# Editing a minibinder against a 4,5-dioxygenase

The surface this binder covers on its target, a 4,5-dioxygenase from Alphaproteobacteria, is made mostly of loops, with some help from strand and helix. Its chemistry is mixed: proline and valine offer small nonpolar patches, while arginine, histidine, glutamine and glutamate offer charges and hydrogen bonds.

Target sequence: MTTITGYHAHVYYDPAQKADAQRLCETLRDHFGIPMGRMHDAAVGPHPRGSCQLTVTPEKFSDVMQWLVVNRNGFTIFAHALSGDEIKDHTDHVIWLGPSEPLDLSKLR

Starting 65-residue minibinder: MSFEEIKKIFLNGMKELVKNGKSFYAIYKLFEEFSAILSEEESDELFKMQLEFIAEQEREEKARQ

This is the structural model for those sequences.
Amino acid sequence: MTTITGYHAHVYYDPAQKADAQRLCETLRDHFGIPMGRMHDAAVGPHPRGSCQLTVTPEKFSDVMQWLVVNRNGFTIFAHALSGDEIKDHTDHVIWLGPSEPLDLSKLR
Amino acid sequence: MSFEEIKKIFLNGMKELVKNGKSFYAIYKLFEEFSAILSEEESDELFKMQLEFIAEQEREEKARQ
């Protein structure tokens, strides 16, 4: 049985939209009381462009995702489970709000 | 805990990950954990440490070939 211990939600942005994306991420952090990572300027790890990671407990995930459905302001959100299987977490255990984007899975090894 | 202590812990964590054969992705994950409790300025400095550490590892691997 696969156990989900939490989720990441990655907000993707191009450089010109970084300030607006930062405001979205800070709103998520402050409203839900969830950890917010660095506002990356470029691709890091598997992510195809600038991104910021928010970490979400299973208990908060429904509320966070519902909020994002209506409030993401057009930003693409890549959400995924934390199950201990990095490949499946970035391929099978995913939720995209907005168009999906290709990930560099070779970075997960 | 001070930022200087965090930097030491992060550096030692990266070394341990490499020692145990873990990928640079594991280092990125470790960085993200620390970045959530740091200011923007501190996160930028820690990210710079990560980039330099990885660059040094790549240079050392090249020197062994």

On the binder's second helix, Tyr25 lies against target Pro46, Glu86, Lys107 and Leu108. Further along, Tyr28 meets target Val44, Lys29 pairs with target Glu86, Phe31 rests on target Arg38, Glu32 hydrogen-bonds to target His40, and Ala36 touches target Pro35. From the third helix, Asp44 forms a salt bridge with target Arg38, and Phe47 covers target Arg38, His40 and Val44.

All structures and binding outcomes here are computed predictions, not measurements. Each variant carries edits to the binder and is compared with the parent sequence, meaning the best design at that point.

## 1. Positions 28, 31 and 32

Changing tyrosine 28 to serine, phenylalanine 31 to isoleucine and glutamate 32 to alanine is predicted to weaken binding greatly. In the parent sequence, the two rings cover target Val44 and Arg38, and the carboxylate bonds to target His40. The variant has no reliable placement on the target, plausibly because the second helix gives up both packing surface and a polar anchor.

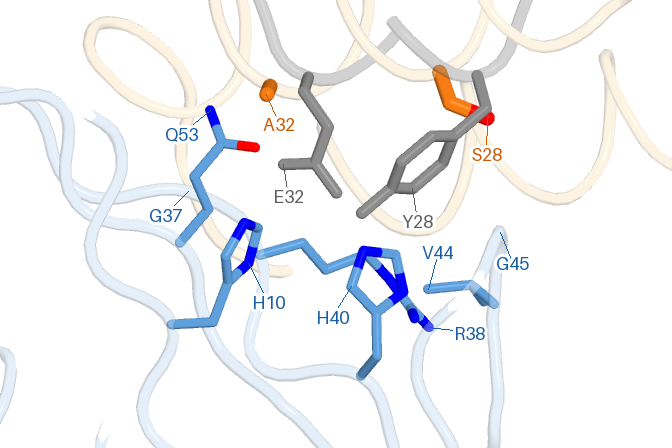
Tyrosine 28 to serine and glutamate 32 to alanine are overlaid on the parent pose near target His40, Val44 and Gln53, with old side chains gray, new ones orange and target residues blue. Throughout, dashed lines are the polar contacts of just the one model drawn; some don't hold up in repeat predictions, and the text doesn't count them.

## 2. Positions 35, 36 and 40

With serine 35 to threonine, alanine 36 to glycine and glutamate 40 to tyrosine, the variant ranks far lower. Ser35 only grazes target Met36 through Arg38, Glu40 brushes target Gln22, and Ala36 sits on target Pro35. Such light contacts hardly explain the drop, although glycine both removes a packing methyl group and tends to loosen helices.

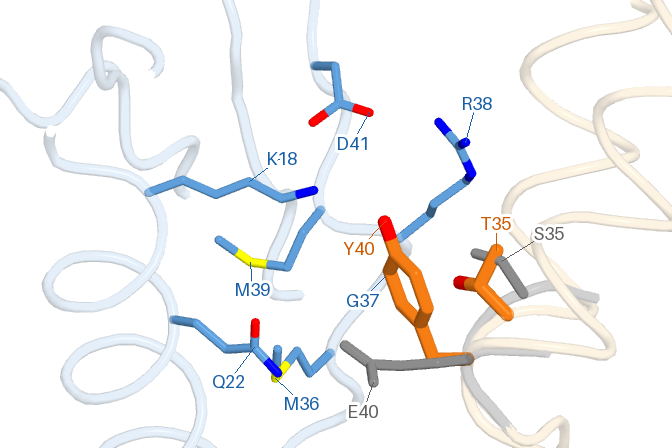
Glutamate 40 to tyrosine and serine 35 to threonine, overlaid near target Gln22 and Arg38.

## 3. Positions 31, 36 and 47

Phenylalanine 31 to leucine, alanine 36 to lysine and phenylalanine 47 to tyrosine give a variant expected to be a much weaker binder. Both original rings lie against target Arg38, whose flat guanidinium group suits aromatic neighbors. The new geometry is uncertain, but that packing may suffer while lysine crowds target Pro35.

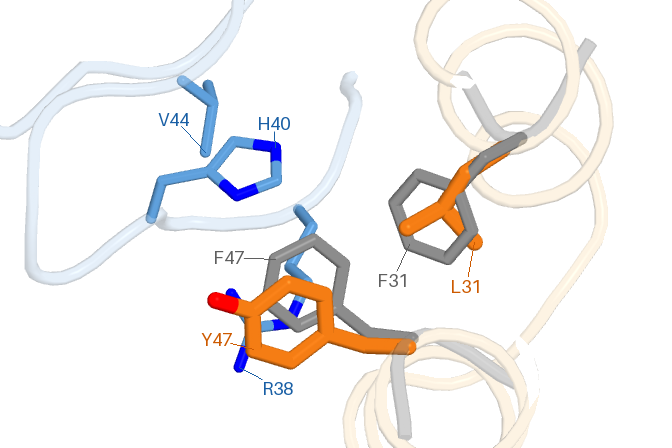
Phenylalanine 47 to tyrosine and phenylalanine 31 to leucine, overlaid near target Arg38, His40 and Val44.

## 4. Positions 23, 32 and 44

Serine 23 to tyrosine, glutamate 32 to serine and aspartate 44 to glutamate together rank far lower. Ser23, in a loop, only skims target Arg109. Serine at 32 is probably too short to reach target His40, and glutamate at 44 keeps the charge but may misalign the salt bridge to target Arg38.

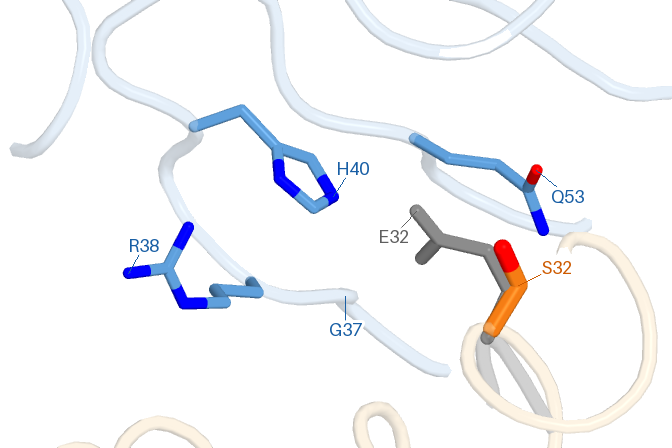
Glutamate 32 to serine, overlaid near target His40 and Gln53.

## 5. Positions 36, 40 and 47

The variant with alanine 36 to glutamate, glutamate 40 to glutamine and phenylalanine 47 to isoleucine is predicted to bind much more weakly. Isoleucine is hydrophobic, but probably cannot span target Arg38, His40 and Val44 as the ring does. A charged side chain also replaces the methyl beside target Pro35, and no dependable binding mode emerges.

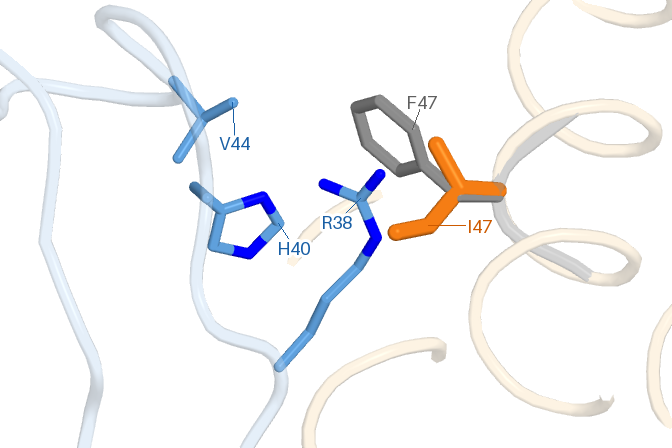
Phenylalanine 47 to isoleucine, overlaid near target Arg38, His40 and Val44.

## 6. Positions 31, 44 and 47

Much weaker binding is predicted for phenylalanine 31 to leucine, aspartate 44 to asparagine and phenylalanine 47 to histidine. All three original residues touch target Arg38. Asparagine cannot form a salt bridge, leucine has no ring, and histidine is smaller and more polar than phenylalanine, so the arginine likely loses much of its support.

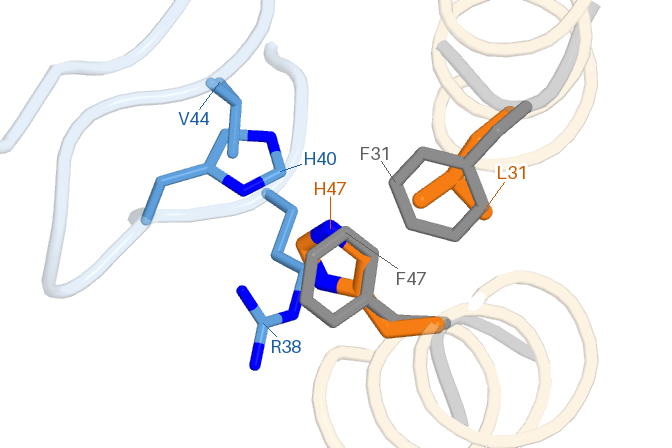
Phenylalanine 47 to histidine and phenylalanine 31 to leucine, overlaid near target Arg38 and His40.

## 7. Positions 28, 36 and 47

Combining tyrosine 28 to isoleucine, alanine 36 to isoleucine and phenylalanine 47 to glutamine makes the design rank far lower. Tyr28 and Phe47 both contact target Val44, and a flexible amide seems a poor substitute for a ring there. Branched isoleucine may also be too bulky beside target Pro35.

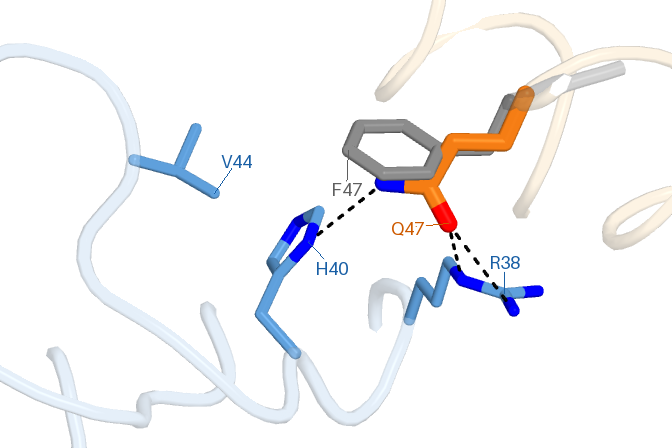
Phenylalanine 47 to glutamine, with target Arg38, His40 and Val44.

## 8. Positions 31, 40 and 47

Phenylalanine 31 to tyrosine, glutamate 40 to alanine and phenylalanine 47 to methionine are predicted to weaken binding sharply. Glu40 has little contact to lose, so suspicion falls on the positions facing target Arg38. The added hydroxyl may lack a partner and methionine offers no flat face, but the modelled complex is too uncertain to confirm either idea.

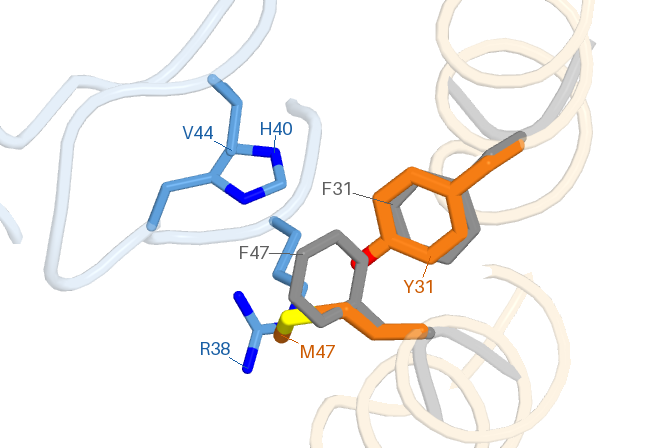
Phenylalanine 47 to methionine and phenylalanine 31 to tyrosine, overlaid near target Arg38 and Val44.

## 9. Positions 31 and 47

A variant carrying phenylalanine 31 to leucine and phenylalanine 47 to tyrosine ranks far lower. This is variant 3 without the lysine, so these two seemingly mild edits are enough to do the damage. The fit around target Arg38 appears to be exacting, though neither edit can be blamed individually.

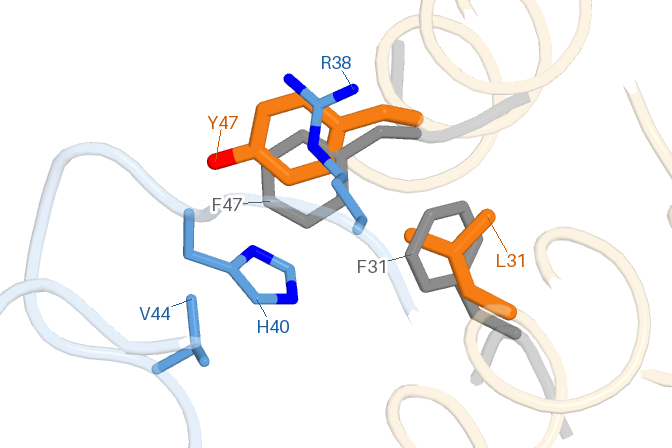
Phenylalanine 47 to tyrosine and phenylalanine 31 to leucine, with target Arg38, His40 and Val44.

## 10. Positions 36, 44 and 47

After alanine 36 to lysine, aspartate 44 to proline and phenylalanine 47 to leucine, the design is expected to be a far weaker binder. Proline removes the charge facing target Arg38 and, lacking a backbone amide hydrogen, may distort the third helix. The contacts of Phe47 on that helix, and of Ala36 with target Pro35, are also at risk.

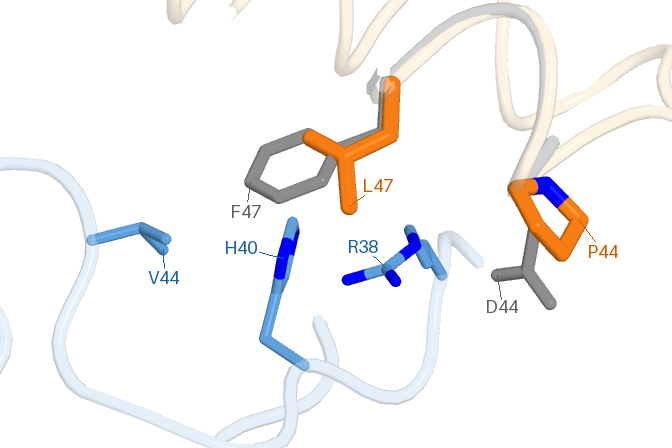
Phenylalanine 47 to leucine and aspartate 44 to proline, overlaid near target Arg38 and His40.

## 11. Positions 32, 40 and 43

Glutamate 32 to alanine, glutamate 40 to glycine and serine 43 to phenylalanine rank far below the parent sequence. Of the original residues, only Glu32 makes substantial contact, with target His40 and Gln53. Losing its hydrogen bond is a likely cause, although a bulky ring where Ser43 grazes target Arg38 could also interfere.

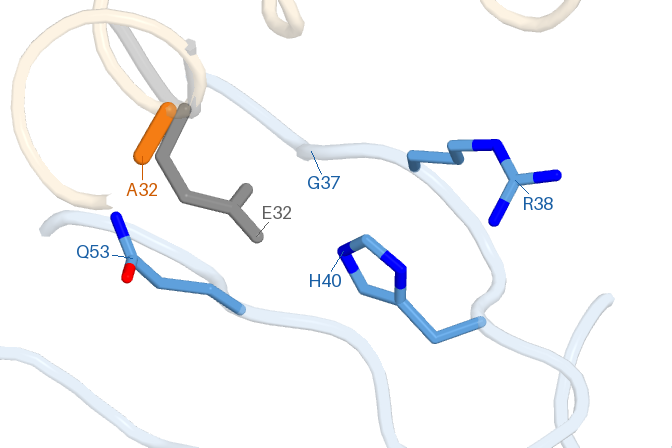
Glutamate 32 to alanine, overlaid near target Arg38, His40 and Gln53.

## 12. Positions 32, 36 and 40

With glutamate 32 to glutamine, alanine 36 to glutamine and glutamate 40 to threonine, the design is predicted to bind far more weakly. Glutamine keeps the reach of Glu32 without its charge, which hints that the site at target His40 prefers a carboxylate. Crowding of target Pro35 by the other glutamine is just as possible.

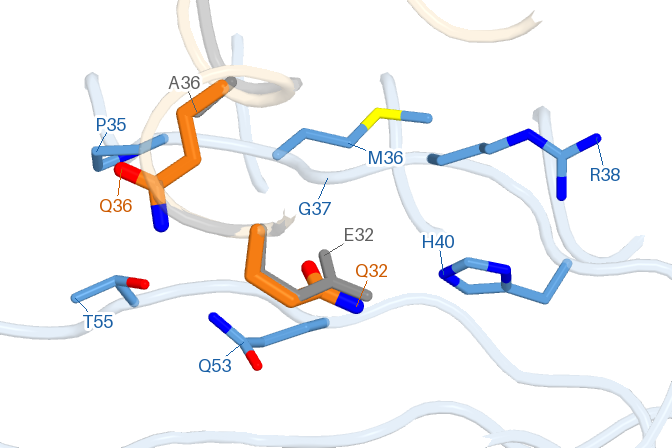
Glutamate 32 to glutamine and alanine 36 to glutamine, overlaid near target Pro35, His40 and Gln53.

## 13. Positions 28, 29 and 32

A much weaker binder is expected from tyrosine 28 to arginine, lysine 29 to isoleucine and glutamate 32 to lysine. Isoleucine cannot keep the salt bridge to target Glu86, arginine brings charge toward nonpolar target Val44, and lysine reverses the charge facing target His40. With target Arg38 nearby, repulsion may help explain why no credible complex is predicted.

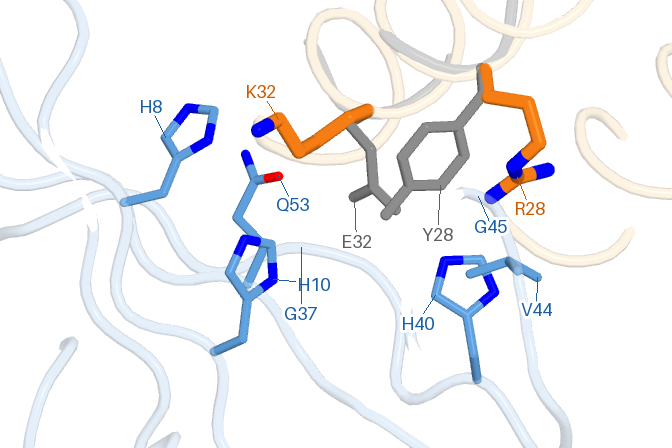
Tyrosine 28 to arginine and glutamate 32 to lysine, overlaid near target His40, Val44 and Gln53.

## 14. Positions 29 and 62

Lysine 29 to glutamine and lysine 62 to alanine are predicted to strengthen binding, and both enter the parent sequence. Position 29 trades its salt bridge with target Glu86 for a hydrogen bond to target Gln53, a strand residue whose amide can pair with another amide. Position 62, on the third helix, makes no lasting target contact before or after.

Elsewhere, binder Tyr25 gains packing and a hydrogen bond with target His90, while losing its hydrogen bond to target Glu86 and its contact with target Lys107. Binder Ser23 settles against target Arg109. The glutamine is the likelier cause of this rearrangement, but the two edits are not tested separately.

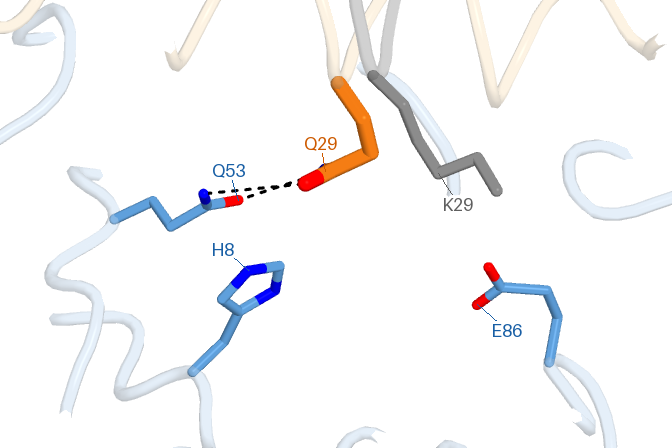
Lysine 29 to glutamine, with target His8, Gln53 and Glu86.

## 15. Positions 11, 13 and 49

With leucine 11 to tyrosine, glycine 13 to glutamine and methionine 49 to isoleucine, the variant ranks higher and becomes the parent sequence. Positions 11 and 13 lie on the first helix and 49 on the third, and none holds a target contact in either form. Even so, binder Tyr28 shifts from target Val44 to Gly45, and binder Phe31 gains contact with target His40.

The benefit is presumably indirect. Glutamine favors helices more than glycine does, and the other edits may adjust how the binder's helices fit together.

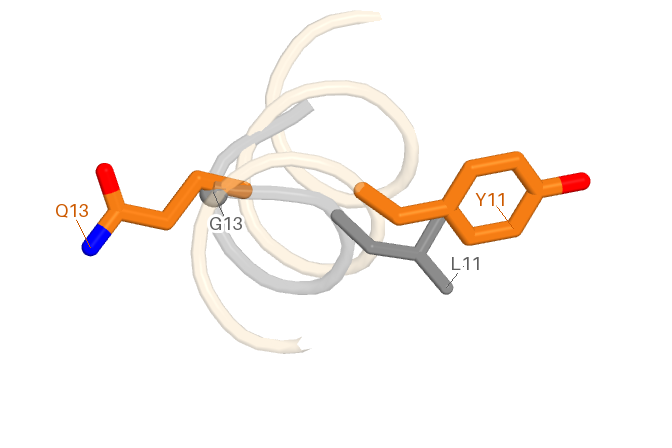
Leucine 11 to tyrosine and glycine 13 to glutamine, with no target residue near enough to draw.

## 16. Positions 23, 32 and 44

Serine 23 to tyrosine, glutamate 32 to histidine and aspartate 44 to valine are predicted to weaken binding greatly. In the current parent sequence, Ser23 hydrogen-bonds to the backbone of target Arg109, Glu32 bonds to target His40 and the backbone of target Arg38, and Asp44 pairs with that arginine's side chain. Removing both carboxylates probably dismantles this polar network.

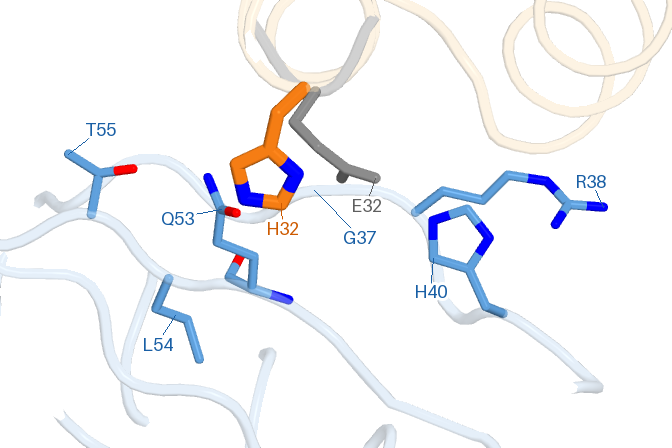
Glutamate 32 to histidine, overlaid near target Arg38, His40 and Gln53.

## 17. Positions 25, 32 and 47

The combination of tyrosine 25 to aspartate, glutamate 32 to glutamine and phenylalanine 47 to tyrosine ranks far lower. Tyr25 lies against target Glu86, His90 and Leu108, where a short aspartate would cover less surface and could repel the glutamate. The other two edits also appear in earlier low-ranking variants, so the aspartate's share is unclear.

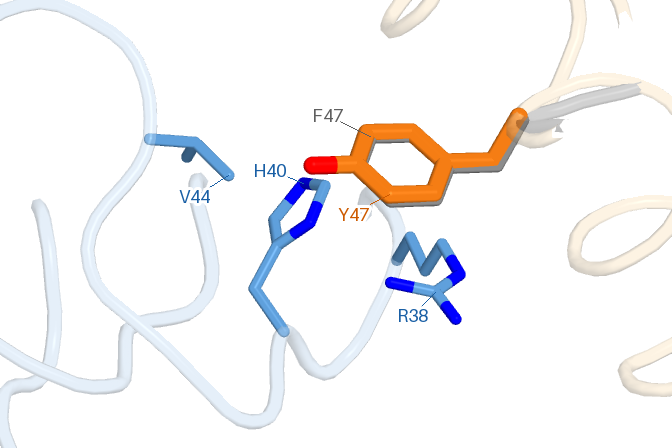
Phenylalanine 47 to tyrosine, overlaid near target Arg38, His40 and Val44.

## 18. Positions 28, 37 and 52

The variant with tyrosine 28 to leucine, isoleucine 37 to lysine and glutamate 52 to alanine is predicted to bind more tightly, and all three edits carry forward. Where Tyr28 rests on target Gly45, Leu28 returns to target Val44, a natural match between aliphatic side chains.

Positions 37 and 52 make no sustained target contact either way, but may help through the binder's own fold. The result also shows that position 28 needs no ring in this background, which variants 1, 7 and 13 cannot reveal because they alter other interface residues too.

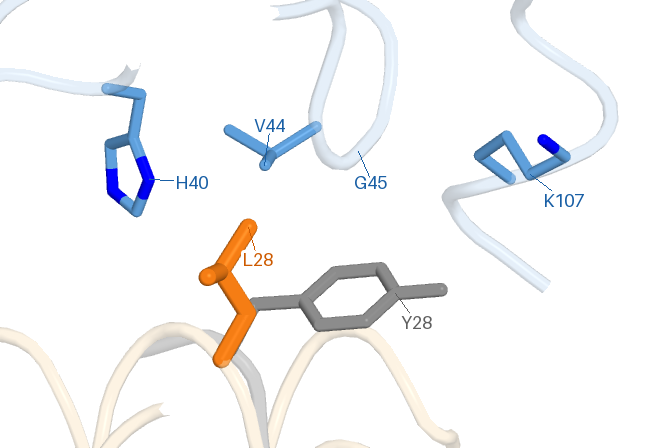
Tyrosine 28 to leucine, with target His40, Val44, Gly45 and Lys107.

## 19. Positions 28 and 32

Leucine 28 to glutamate and glutamate 32 to arginine yield a variant expected to be a much weaker binder. The first puts charge against nonpolar target Val44, and the second replaces the hydrogen-bond acceptor serving target Arg38 and His40 with a large, positive donor. Either could explain why the variant cannot be placed with confidence.

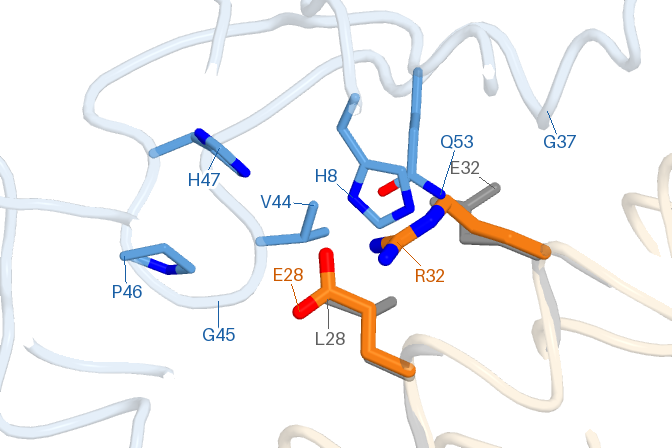
Glutamate 32 to arginine and leucine 28 to glutamate, overlaid near target Val44, Gly45 and Gln53.

## What this target wants from a binder

The best design is variant 18, which includes the edits of variants 14 and 15. It ranks far higher than the start, and its interface is predicted with confidence.

Final sequence: MSFEEIKKIFYNQMKELVKNGKSFYAILQLFEEFSAKLSEEESDELFKIQLAFIAEQEREEAARQ

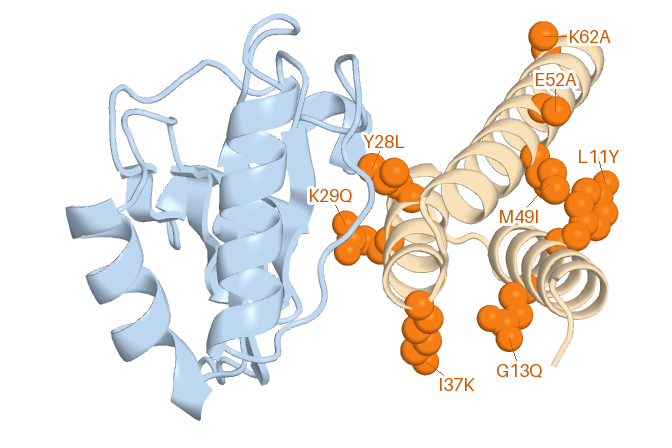
The whole final complex, with the target pale blue, the binder pale orange and side chains that differ from the start as orange spheres.

The predictions favor surrounding target Arg38 and His40 with aromatic rings and carboxylates: binder Phe31 and Phe47 for packing, Glu32 for hydrogen bonds and Asp44 for the salt bridge. Around that center, they favor small Ala36 against target Pro35, aliphatic Leu28 on target Val44, and neutral Gln29 bonding to target Gln53. Binder Tyr25 supplies a broad ring against target Pro46, Glu86, His90 and Leu108, with Ser23 beside target Arg109.

The predictions disfavor variants that remove or reverse the central negative charges, replace either phenylalanine even conservatively, change Ala36, or put charge at position 28. Because the edits come in groups, these preferences for single positions remain inferences. Every predicted gain leaves the central residues in place and changes only their neighbors or positions away from the interface.